Antibody substitutions at the basic surface of LOB domain-containing protein 29

The surface covered by the binder has two neighboring characters. One part is strongly basic, with K15, R18, R19 and K20 of the target close together. The other is a mostly greasy patch formed by C14, F16, L17, V26, F27, A49 and A53, with the polar residues S50 and H44 at its edges. The target is LOB domain-containing protein 29, a member of a plant-specific family of DNA-binding proteins.

Target sequence: MKMRGCGNSPCGACKFLRRKCVKGCVFSPYFSYEQAAANFAAIHRVFGASNVAKLLAHLPMSDRSQAAVTVSYEAQARLQDPIYGCVSHIFALQQQVVNLQAQLAALKEEAAAHELSS

The binder is an antibody Fv, a heavy and a light variable domain, with residues numbered straight through each chain.

Starting design: VH: QVQLQQPGSELVRPGASVKLSCKASGYSISFDLVHWVKQRPGQGLEWIGNIDTYNGDTNYNEKFKRKATLTVDTSSNTAYMELSSLTSEDSAVYFCTVLPEPYWGQGTSVTVSS VL: DVVMTQTPLSLPVSLGDQASISCRSSQSVNESDGYNYLHWYLQKPGQSPKLLIYKISNRYSGVPDRFSGSGSGTDFTLKISRVEAEDLGVYFCSQERNFRLTFGGGTKLEIK

Backbone model:
């Protein structure tokens, strides 16, 4: 039986894993972008490709895209901080929220001032 | 710790078959390409073939198509190679390996002796 | 399949010598992703092969910087700048194009 491919190019996961990418590959819809192979290296090191394949296969199709993003993010975070992973980003995200709230407040003040001058 | 575990040795008679195991520990092999490699004493490495553990597809070196049969049992996390109609030419060390890390088993020494 | 021709078959050295091992492929080992999947392994007696160099010139984790790989097209070289006792053994080049592995015949690095 001839193998069925993921079109003419393997997805990033299969490219990294040095395996043939066949039709029905669980990773192909979510790891076919530029740099997907590099991101998948982190996923494989932290979680293992087989574990992520099982996770995605058991999720509804509608959840899989977000799950792929989430495991990619957590894998990268764990490579930077093996103990805390994405928890170390809590303070950065809190500061980003504070900054965005300040930016929103400034835009609202600007809009109110514009209304008064018009 | 990730390992590919292979039995150390097998002693078998000419004409028999032997089924060699390659059990993964520390990770699941359910989405890998498992390669098998032969090495006769004092000789180089010969690729036998591979098996895709996700869909069961196999690729063989033409030299080994009638000698080796590759299977996988993902529920036991084990890849297998069966060697049939054994002769003295089959006496060798047989490795399993998974890329790209790579992981290599320590090899099984098969001795075919009357 | 890609045939790998490795020379020399035996390389006697004194400790501290430079060593150079050549590997030639019968055709390109370049994959569609642009990389050359040409690797070098060291095998000691009774052990499995250990990766030294991957994709021509990249040292594997824990491999000393006295090991270097180079090459292009179909001609590849492994160099050891100062041979130590731990470096003795058999060296193999390998390739994995189209998911089919082939290996050079090996070079035994041994004491004169």
């Amino acid at each position: 039986m001839k193998m069925r491919g993921c079109g003419n190019s393997p997805c990033g996961a299969c490219k990294f894993l040095r395996r043939k990418c066949v039709k029905g590959c669980v990773f192909s819809p979510y790891f076919s972008y530029e740099q997907a192979a590099a991101n998948f290296a982190a996923i494989h090191r932290v979680f293992g490709a087989s574990n992520v394949a099982k996770l995605l296969a058991h999720l509804p199709m509608s959840d899989r895209s977000q799950a792929a993003v989430t495991v990619s993010y957590e894998a990268q975070a764990r490579l930077q901080d093996p103990i805390y992973g994405c928890v170390s980003h809590i303070f950065a995200l809190q500061q980003q929220v504070v900054n965005l709230q300040a930016q929103l407040a400034a835009l609202k003040e600007e809009a109110a001032a514009h209304e008064l001058s018009s | 710790q990730v390992q590919l575990q292979q039995p150390g040795s097998e002693l078998v008679r000419p004409g028999a078959s032997v089924k060699l195991s390659c059990k993964a520990s520390g990770y699941s092999i359910s989405f890998d390409l498992v390669h098998w490699v032969k090495q006769r004493p004092g000789q180089g490495l010969e690729w036998i073939g591979n098996i895709d553990t996700y869909n069961g597809d196999t690729n063989y070196n033409e030299k080994f198509k009638r000698k080796a049969t590759l299977t996988v049992d993902t529920s036991s996390n084990t890849a297998y190679m069966e060697l049939s109609s054994l002769t003295s030419e089959d006496s060798a060390v047989y490795f399993c390996t998974v890329l790209p890390e790579p992981y290599w088993g320590q090899g099984t020494s098969v001795t075919v002796s009357s | 399949d890609v045939v790998m021709t490795q020379t020399p078959l035996s390389l006697p050295v004194s400790l501290g010598d430079q060593a150079s091992i050549s590997c030639r492929s019968s055709q390109s080992v370049n994959e569609s992703d642009g990389y050359n999947y040409l690797h070098w392994y060291l095998q000691k007696p009774g052990q499995s092969p250990k990766l030294l160099i991957y994709k021509i010139s990249n040292r594997y984790s824990g491999v000393p910087d006295r090991f270097s790989g180079s090459g292009s097209g179909t001609d590849f070289t492994l160099k050891i700048s100062r041979v130590e006792a731990e470096d003795l053994g058999v060296y193999f080049c390998s390739q994995e194009r189209n998911f089919r592995l082939t290996f050079g015949g090996g070079t035994k690095l041994e004491i004169k």

In this design the heavy chain covers the greasy patch. F31 in CDR-H1 packs on C14, L17, R19, V26, F27, S50 and A53, and P100 in CDR-H3 packs on F16 and L17. S28 and S30 hydrogen-bond to S50, S28 also to K54, and E101 to H44. Heavy D52 forms a salt bridge with R19, while L33 and L99 pack on R19 and R18. The light chain faces the basic part: E31 and E96 pair with R18, D33 lies against K15, Y37 packs on R18, and F99 spans R18, R19 and K20. Structures and binding calls alike are computed here; nothing is measured. Each mutant is compared with the incumbent, the best design so far.

The first mutant carries light Y37Q and light E96V. Y37 packs on R18 of the target, and E96 holds the same arginine by a salt bridge and a backbone hydrogen bond. The mutant is far less likely to bind, by the model, and the incumbent stays. Neither new side chain is placed with confidence, so no new contacts can be read. Losing a negative charge and an aromatic ring beside R18 probably hurts, though the pair does not show which matters more.

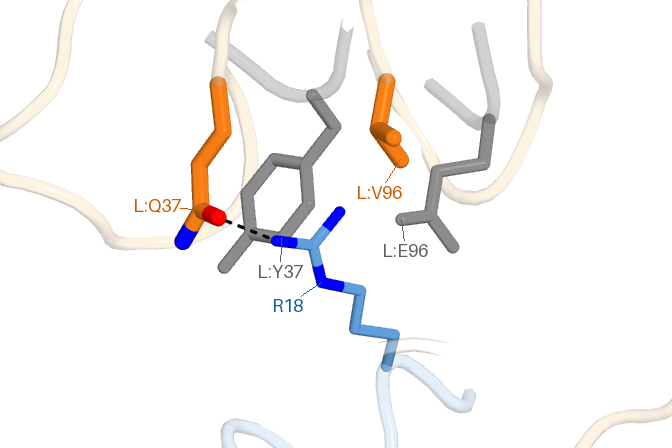
Close-up of light Y37Q and light E96V near target R18, with the old side chains gray, the new ones orange and the target's residues blue. Only one of the repeated predictions is pictured each time, with dashes for its possible hydrogen bonds; the text follows the consensus of the predictions, so the two can differ.

The next mutant combines heavy P100L, at the proline packed on F16 and L17, with light F99V, at the ring lying over R18, R19 and K20. Computed binding goes down sharply, and neither substitution is kept. Again the model offers no trustworthy placement. Valine is smaller than phenylalanine and has no ring to lay over the basic side chains, which may contribute, but the leucine could be equally to blame.

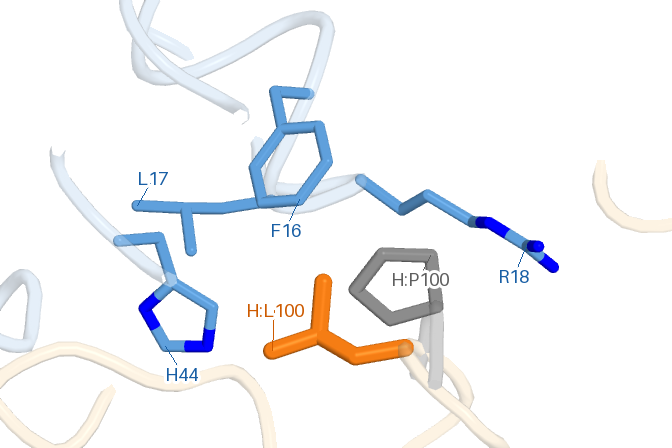
Close-up of heavy P100L near target F16, L17, R18 and H44.

Heavy F31Y and light F99Y come next, each adding a hydroxyl to a ring already in the interface: heavy F31 in the greasy patch, light F99 over the basic stretch. There is a predicted gain, and both tyrosines carry forward. Heavy Y31 packs on R19, V26, F27 and A53, and its side chain now hydrogen-bonds to the backbone of V26. Light Y99 keeps all three basic neighbors. The added polar contact at V26 is a plausible source of the gain, which the two substitutions share.

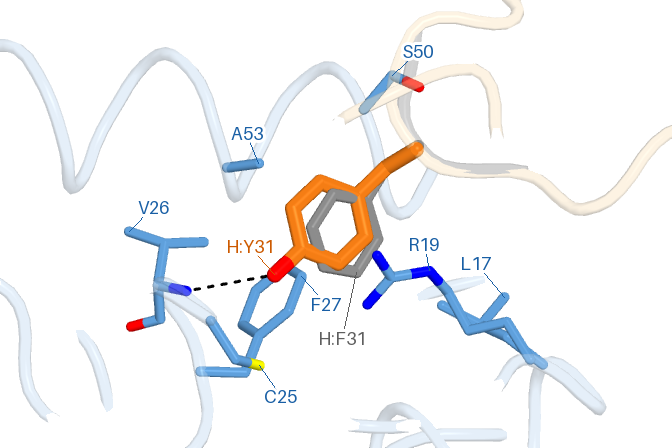
Close-up of heavy F31Y near target L17, R19, C25, V26, F27, S50 and A53.

Light R100L replaces an arginine in CDR-L3 that has no steady contact with the target. The mutant is level with the incumbent, which remains in place. Leucine makes no steady contact either. Heavy Y31 picks up L17 and a hydrogen bond to R19 in this model, but with no visible benefit to the prediction.

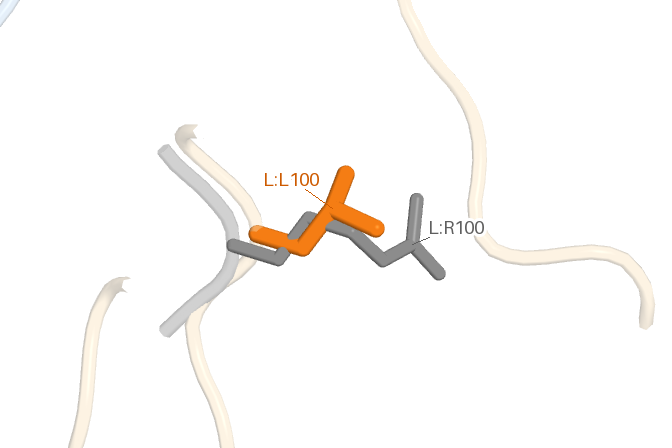
Close-up of light R100L, where no target residue is close enough to be drawn.

Light I56T is a substitution in CDR-L2, at an isoleucine that does not steadily touch the target. The mutant is superior by the score and becomes the incumbent. Threonine makes no steady contact, and the backbone hydrogen bond from light E96 to R18 even disappears. The contacts therefore do not explain the improvement.

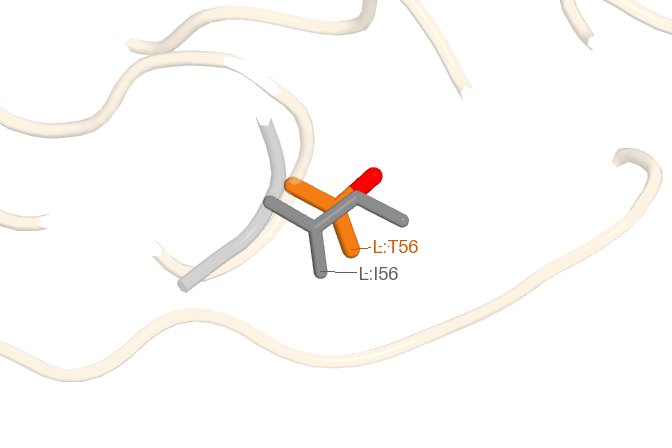
Close-up of light I56T, where no target residue is close enough to be drawn.

Two acids are replaced together in heavy D52Q and light D33W. D52 forms a salt bridge with R19 of the target, and D33 now has one with K15. The result is a large predicted loss, so both acids stay. The model has no confident position for either new residue. Both substitutions remove a negative charge facing a basic residue, the likeliest common cause, but their separate costs are unknown.

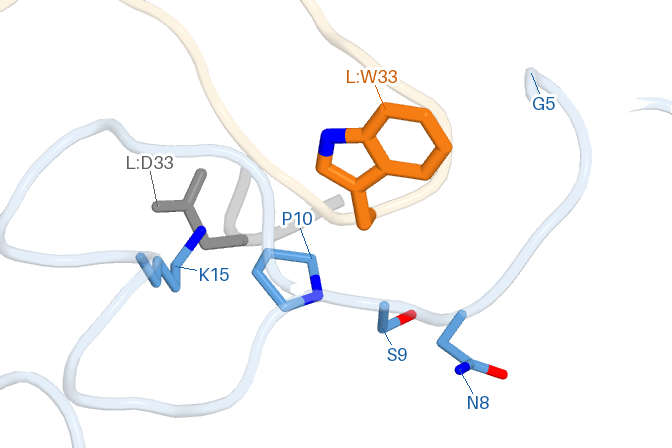
Close-up of light D33W, laid onto the earlier design's pose, near target G5, N8, S9, P10 and K15.

Heavy S30G and heavy Y54N both make side chains smaller. S30 hydrogen-bonds to S50 through its backbone and side chain, while Y54 only grazes R19, G24 and V26. This mutant is more likely to bind, by the model, and takes over as the incumbent. G30 and N54 make only slight contact themselves. Around them, the backbone of heavy I29 now bonds to S50, in place of those of S28 and Y31, and Y31 also packs on C25. Less bulk may let the loop settle differently, but the pair does not separate the two effects.

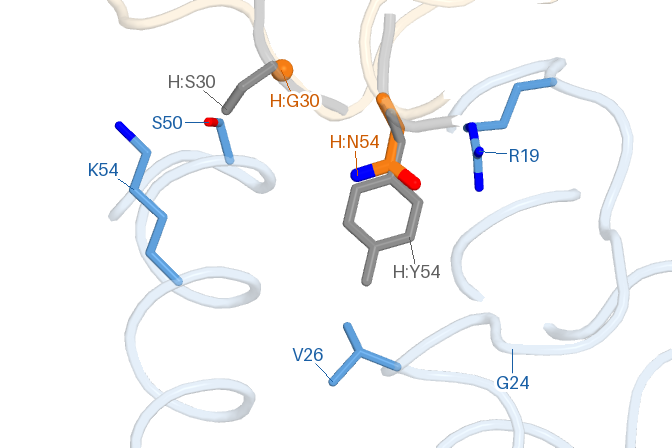
Close-up of heavy S30G and heavy Y54N near target R19, G24, V26, S50 and K54.

Next, heavy D32Y replaces an aspartate that brushes R19, and light D33Y replaces the one paired with K15. Computed binding falls a long way, and the mutant is dropped. This happens despite new contacts: heavy Y32 packs on L17 and H44, and light Y33 packs on S9, P10 and K15 and hydrogen-bonds to R18. Heavy Y31, meanwhile, loses C25 and its bond to the V26 backbone. Giving up two negative charges beside a basic surface is a likely reason.

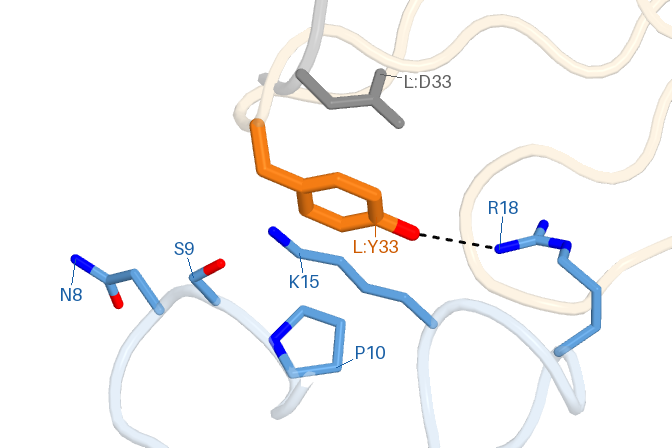
Close-up of light D33Y near target N8, S9, P10, K15 and R18.

Heavy Y31F takes away the hydroxyl that reaches the V26 backbone, and heavy P100I changes the proline on F16 and L17. The mutant is inferior by a wide margin in the score, and the incumbent holds. F31 still packs on R19, V26, F27, A49 and A53, and I100 adds H44 to its neighbors. However, heavy E101 loses its hydrogen bond to H44, light E31 its salt bridge with R18, and light Y37 its packing there. The bulkier, more flexible isoleucine may disturb these polar contacts.

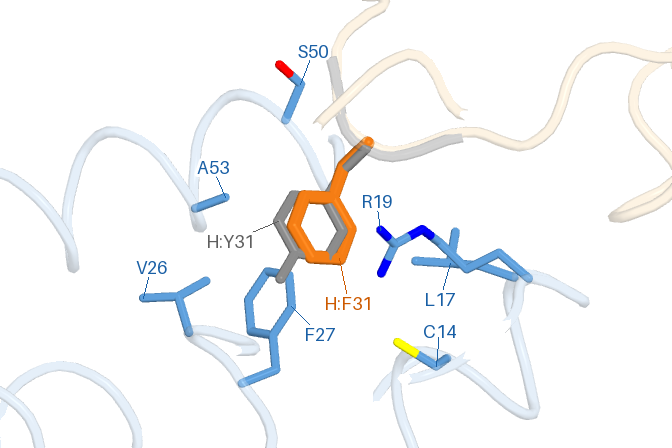
Close-up of heavy Y31F near target C14, L17, R19, V26, F27, S50 and A53.

Heavy S28F and heavy Y31K follow. S28 now sits lightly against S50 and N51, while Y31 packs across R19, C25, V26, F27, A49 and A53. The prediction drops heavily, and neither substitution is retained. No reliable placement is available for either residue. Lysine brings a positive charge close to R19 and has no ring for the greasy patch, a likely handicap, although the phenylalanine may also contribute.

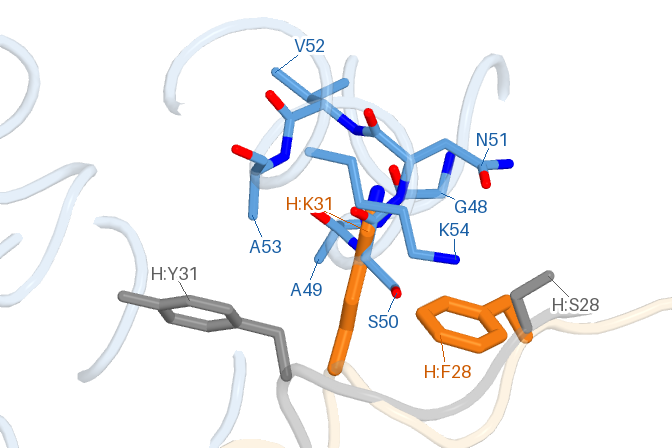
Close-up of heavy Y31K and heavy S28F, laid onto the earlier design's pose, near target G48, A49, S50, N51, V52, A53 and K54.

Heavy S28T, a small change at the edge of the site, is paired with heavy Y31F, which again removes the tyrosine hydroxyl. The mutant neither gains nor loses appreciably, and the incumbent is unchanged. T28 lightly touches S50, N51 and K54. F31 gives up the bond to V26 but packs on C14, L17, R19, V26, F27, A49, S50 and A53. The wider greasy contact may make up for the missing hydroxyl.

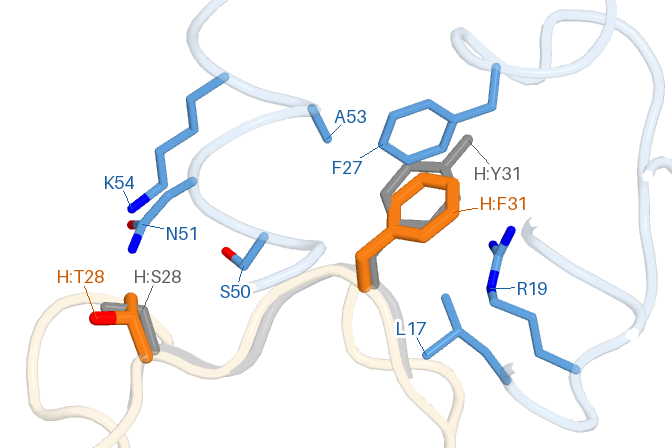
Close-up of heavy Y31F and heavy S28T near target L17, R19, F27, S50, N51, A53 and K54.

Heavy Y31F returns with heavy P100V, so the hydroxyl near V26 and the proline on F16 and L17 change together. The mutant is less likely to bind, by the model, and is set aside. V100 keeps F16 and L17, and F31 packs on L17, R19, V26, F27, A49 and A53. The bonds from E101 to H44 and from the I29 backbone to S50 are lost, as is the salt bridge from light E31 to R18. Since Y31F appears in a mutant that holds level, P100V is the likelier source of the loss.

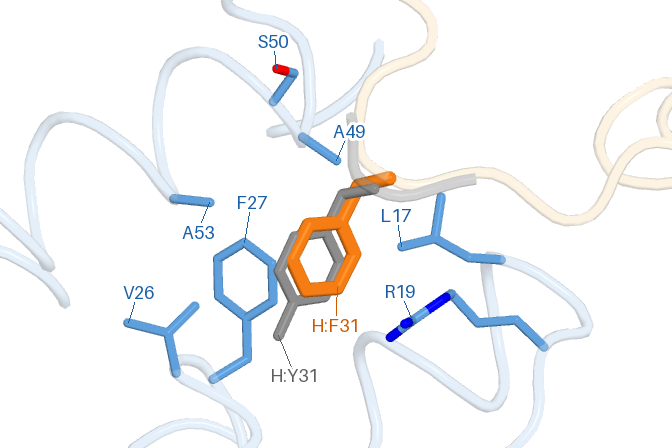
Close-up of heavy Y31F near target L17, R19, V26, F27, A49, S50 and A53.

Heavy N55T alters a residue that grazes R19 and V22, and light Y99R replaces the ring over R18, R19 and K20. A severe predicted loss follows, and the incumbent stands. T55 packs on V22, and R99 keeps its three neighbors while bonding to the backbone of R19. Even so, heavy L99 no longer packs on R18. Putting a positive charge among three others is probably unfavorable, though N55T is not ruled out.

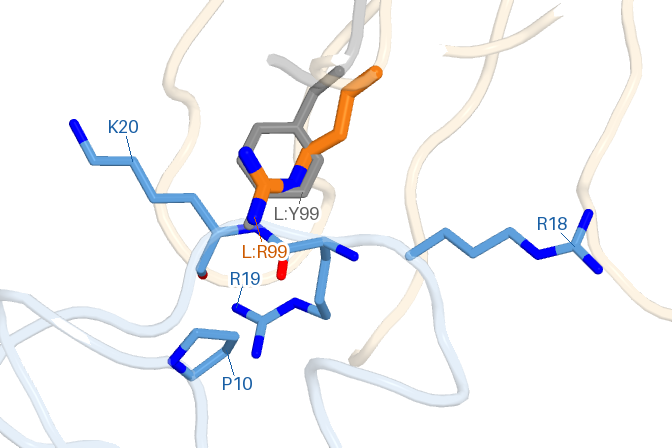
Close-up of light Y99R near target P10, R18, R19 and K20.

Heavy Y31H stands alone, replacing the tyrosine that packs on R19, C25, V26, F27, A49 and A53 and bonds to the V26 backbone. Computed binding goes down greatly, and tyrosine stays. H31 packs only on S50 and A53, with a backbone hydrogen bond to R19, and the salt bridge from heavy D52 to R19 is lost. The smaller, more polar ring seems to fill the greasy patch poorly.

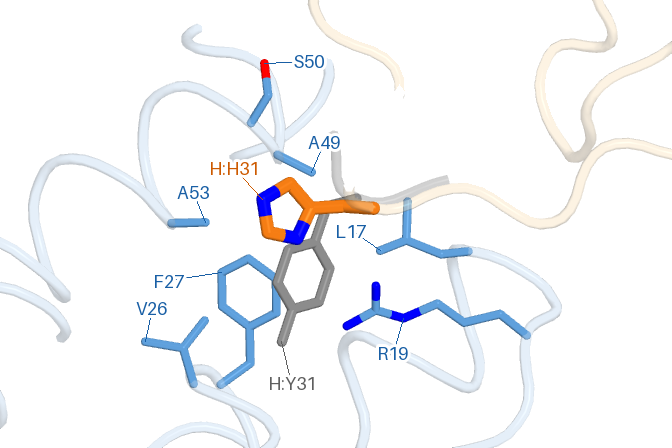
Close-up of heavy Y31H near target L17, R19, V26, F27, A49, S50 and A53.

Heavy Y31I removes the same ring, and light Y99F removes only the hydroxyl of the tyrosine over R18, R19 and K20. The mutant is inferior by the score, and neither substitution is adopted. I31 packs on L17, A49 and S50, losing V26 and F27, and the D52 salt bridge with R19 goes too. Light F99 keeps its three neighbors. The absence of a ring at heavy 31 is thus the more probable fault.

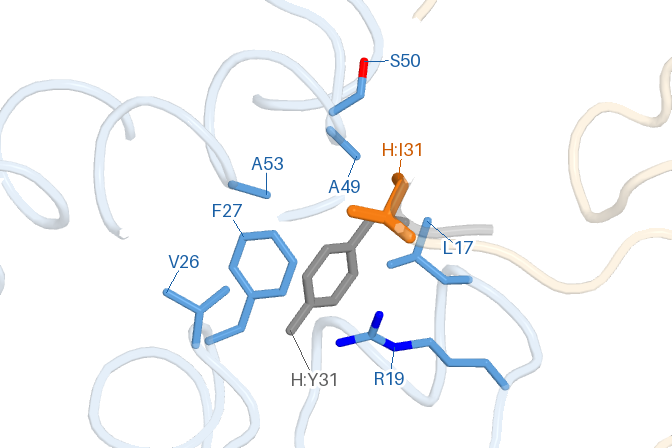
Close-up of heavy Y31I near target L17, R19, V26, F27, A49, S50 and A53.

Heavy S28R places a long basic side chain where serine grazes S50 and N51, and heavy N54Y restores the tyrosine in place of an asparagine that brushes R19. The prediction hardly moves, so the incumbent remains. R28 sits near K54, a like charge, while Y54 packs on V26. The added packing may offset some repulsion.

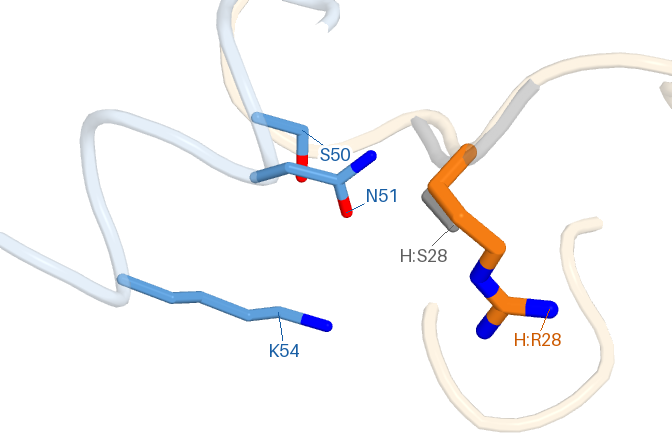
Close-up of heavy S28R near target S50, N51 and K54.

Heavy P100M tests the proline on F16 and L17 by itself. The predicted loss is large, and proline is kept. M100 holds both neighbors and adds H44, but E101 loses its hydrogen bond to H44, and the I29 backbone loses S50. A longer, flexible side chain may crowd out the polar contact at H44.

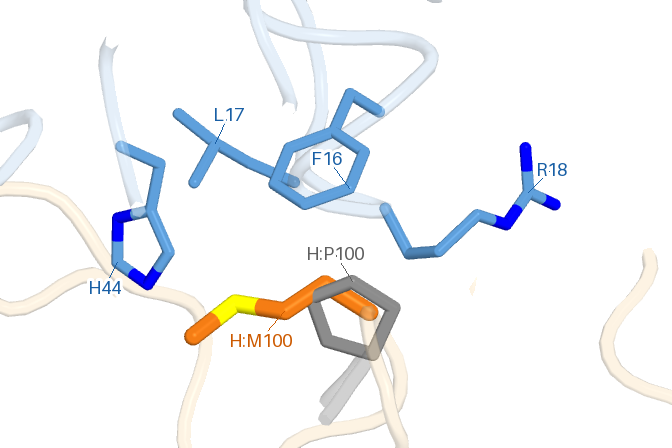
Close-up of heavy P100M near target F16, L17, R18 and H44.

The best design overall is therefore the incumbent carrying heavy S30G, F31Y and Y54N with light I56T and F99Y. It has a large predicted gain over the starting design.

Final design: VH: QVQLQQPGSELVRPGASVKLSCKASGYSIGYDLVHWVKQRPGQGLEWIGNIDTNNGDTNYNEKFKRKATLTVDTSSNTAYMELSSLTSEDSAVYFCTVLPEPYWGQGTSVTVSS VL: DVVMTQTPLSLPVSLGDQASISCRSSQSVNESDGYNYLHWYLQKPGQSPKLLIYKTSNRYSGVPDRFSGSGSGTDFTLKISRVEAEDLGVYFCSQERNYRLTFGGGTKLEIK

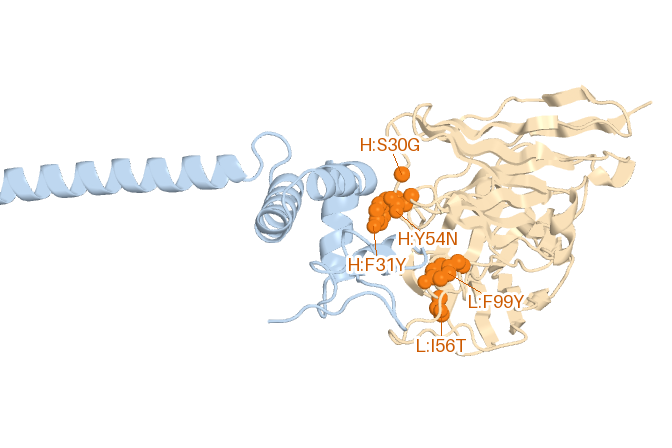
The whole final complex, with the target pale blue, the binder pale orange and the side chains that differ from the start shown as orange spheres.

Taken together, the predictions favor a binder that sets acids and aromatic rings against the basic stretch and fills the greasy patch with a large ring. Heavy 31 calls for phenylalanine or tyrosine; histidine fails alone, and lysine and isoleucine fail in pairs. Heavy 100 favors proline: methionine fails alone, and leucine, isoleucine and valine all sit in losing pairs, even where packing on F16 and L17 survives. Light 99 suits an aromatic ring over R18, R19 and K20, while valine and arginine there appear only in losing pairs. Acids at heavy 52 and light 33 and 96, facing R19, K15 and R18, are best kept, as is light Y37, although none of these is tested alone. Heavy 28 looks more tolerant, since threonine and arginine occur in mutants that hold level. Light I56T helps for reasons the contacts do not show, and the benefit of S30G with Y54N remains shared. The main things to avoid are losing negative charge near the basic residues, adding positive charge among them, and judging a substitution by its new contacts alone.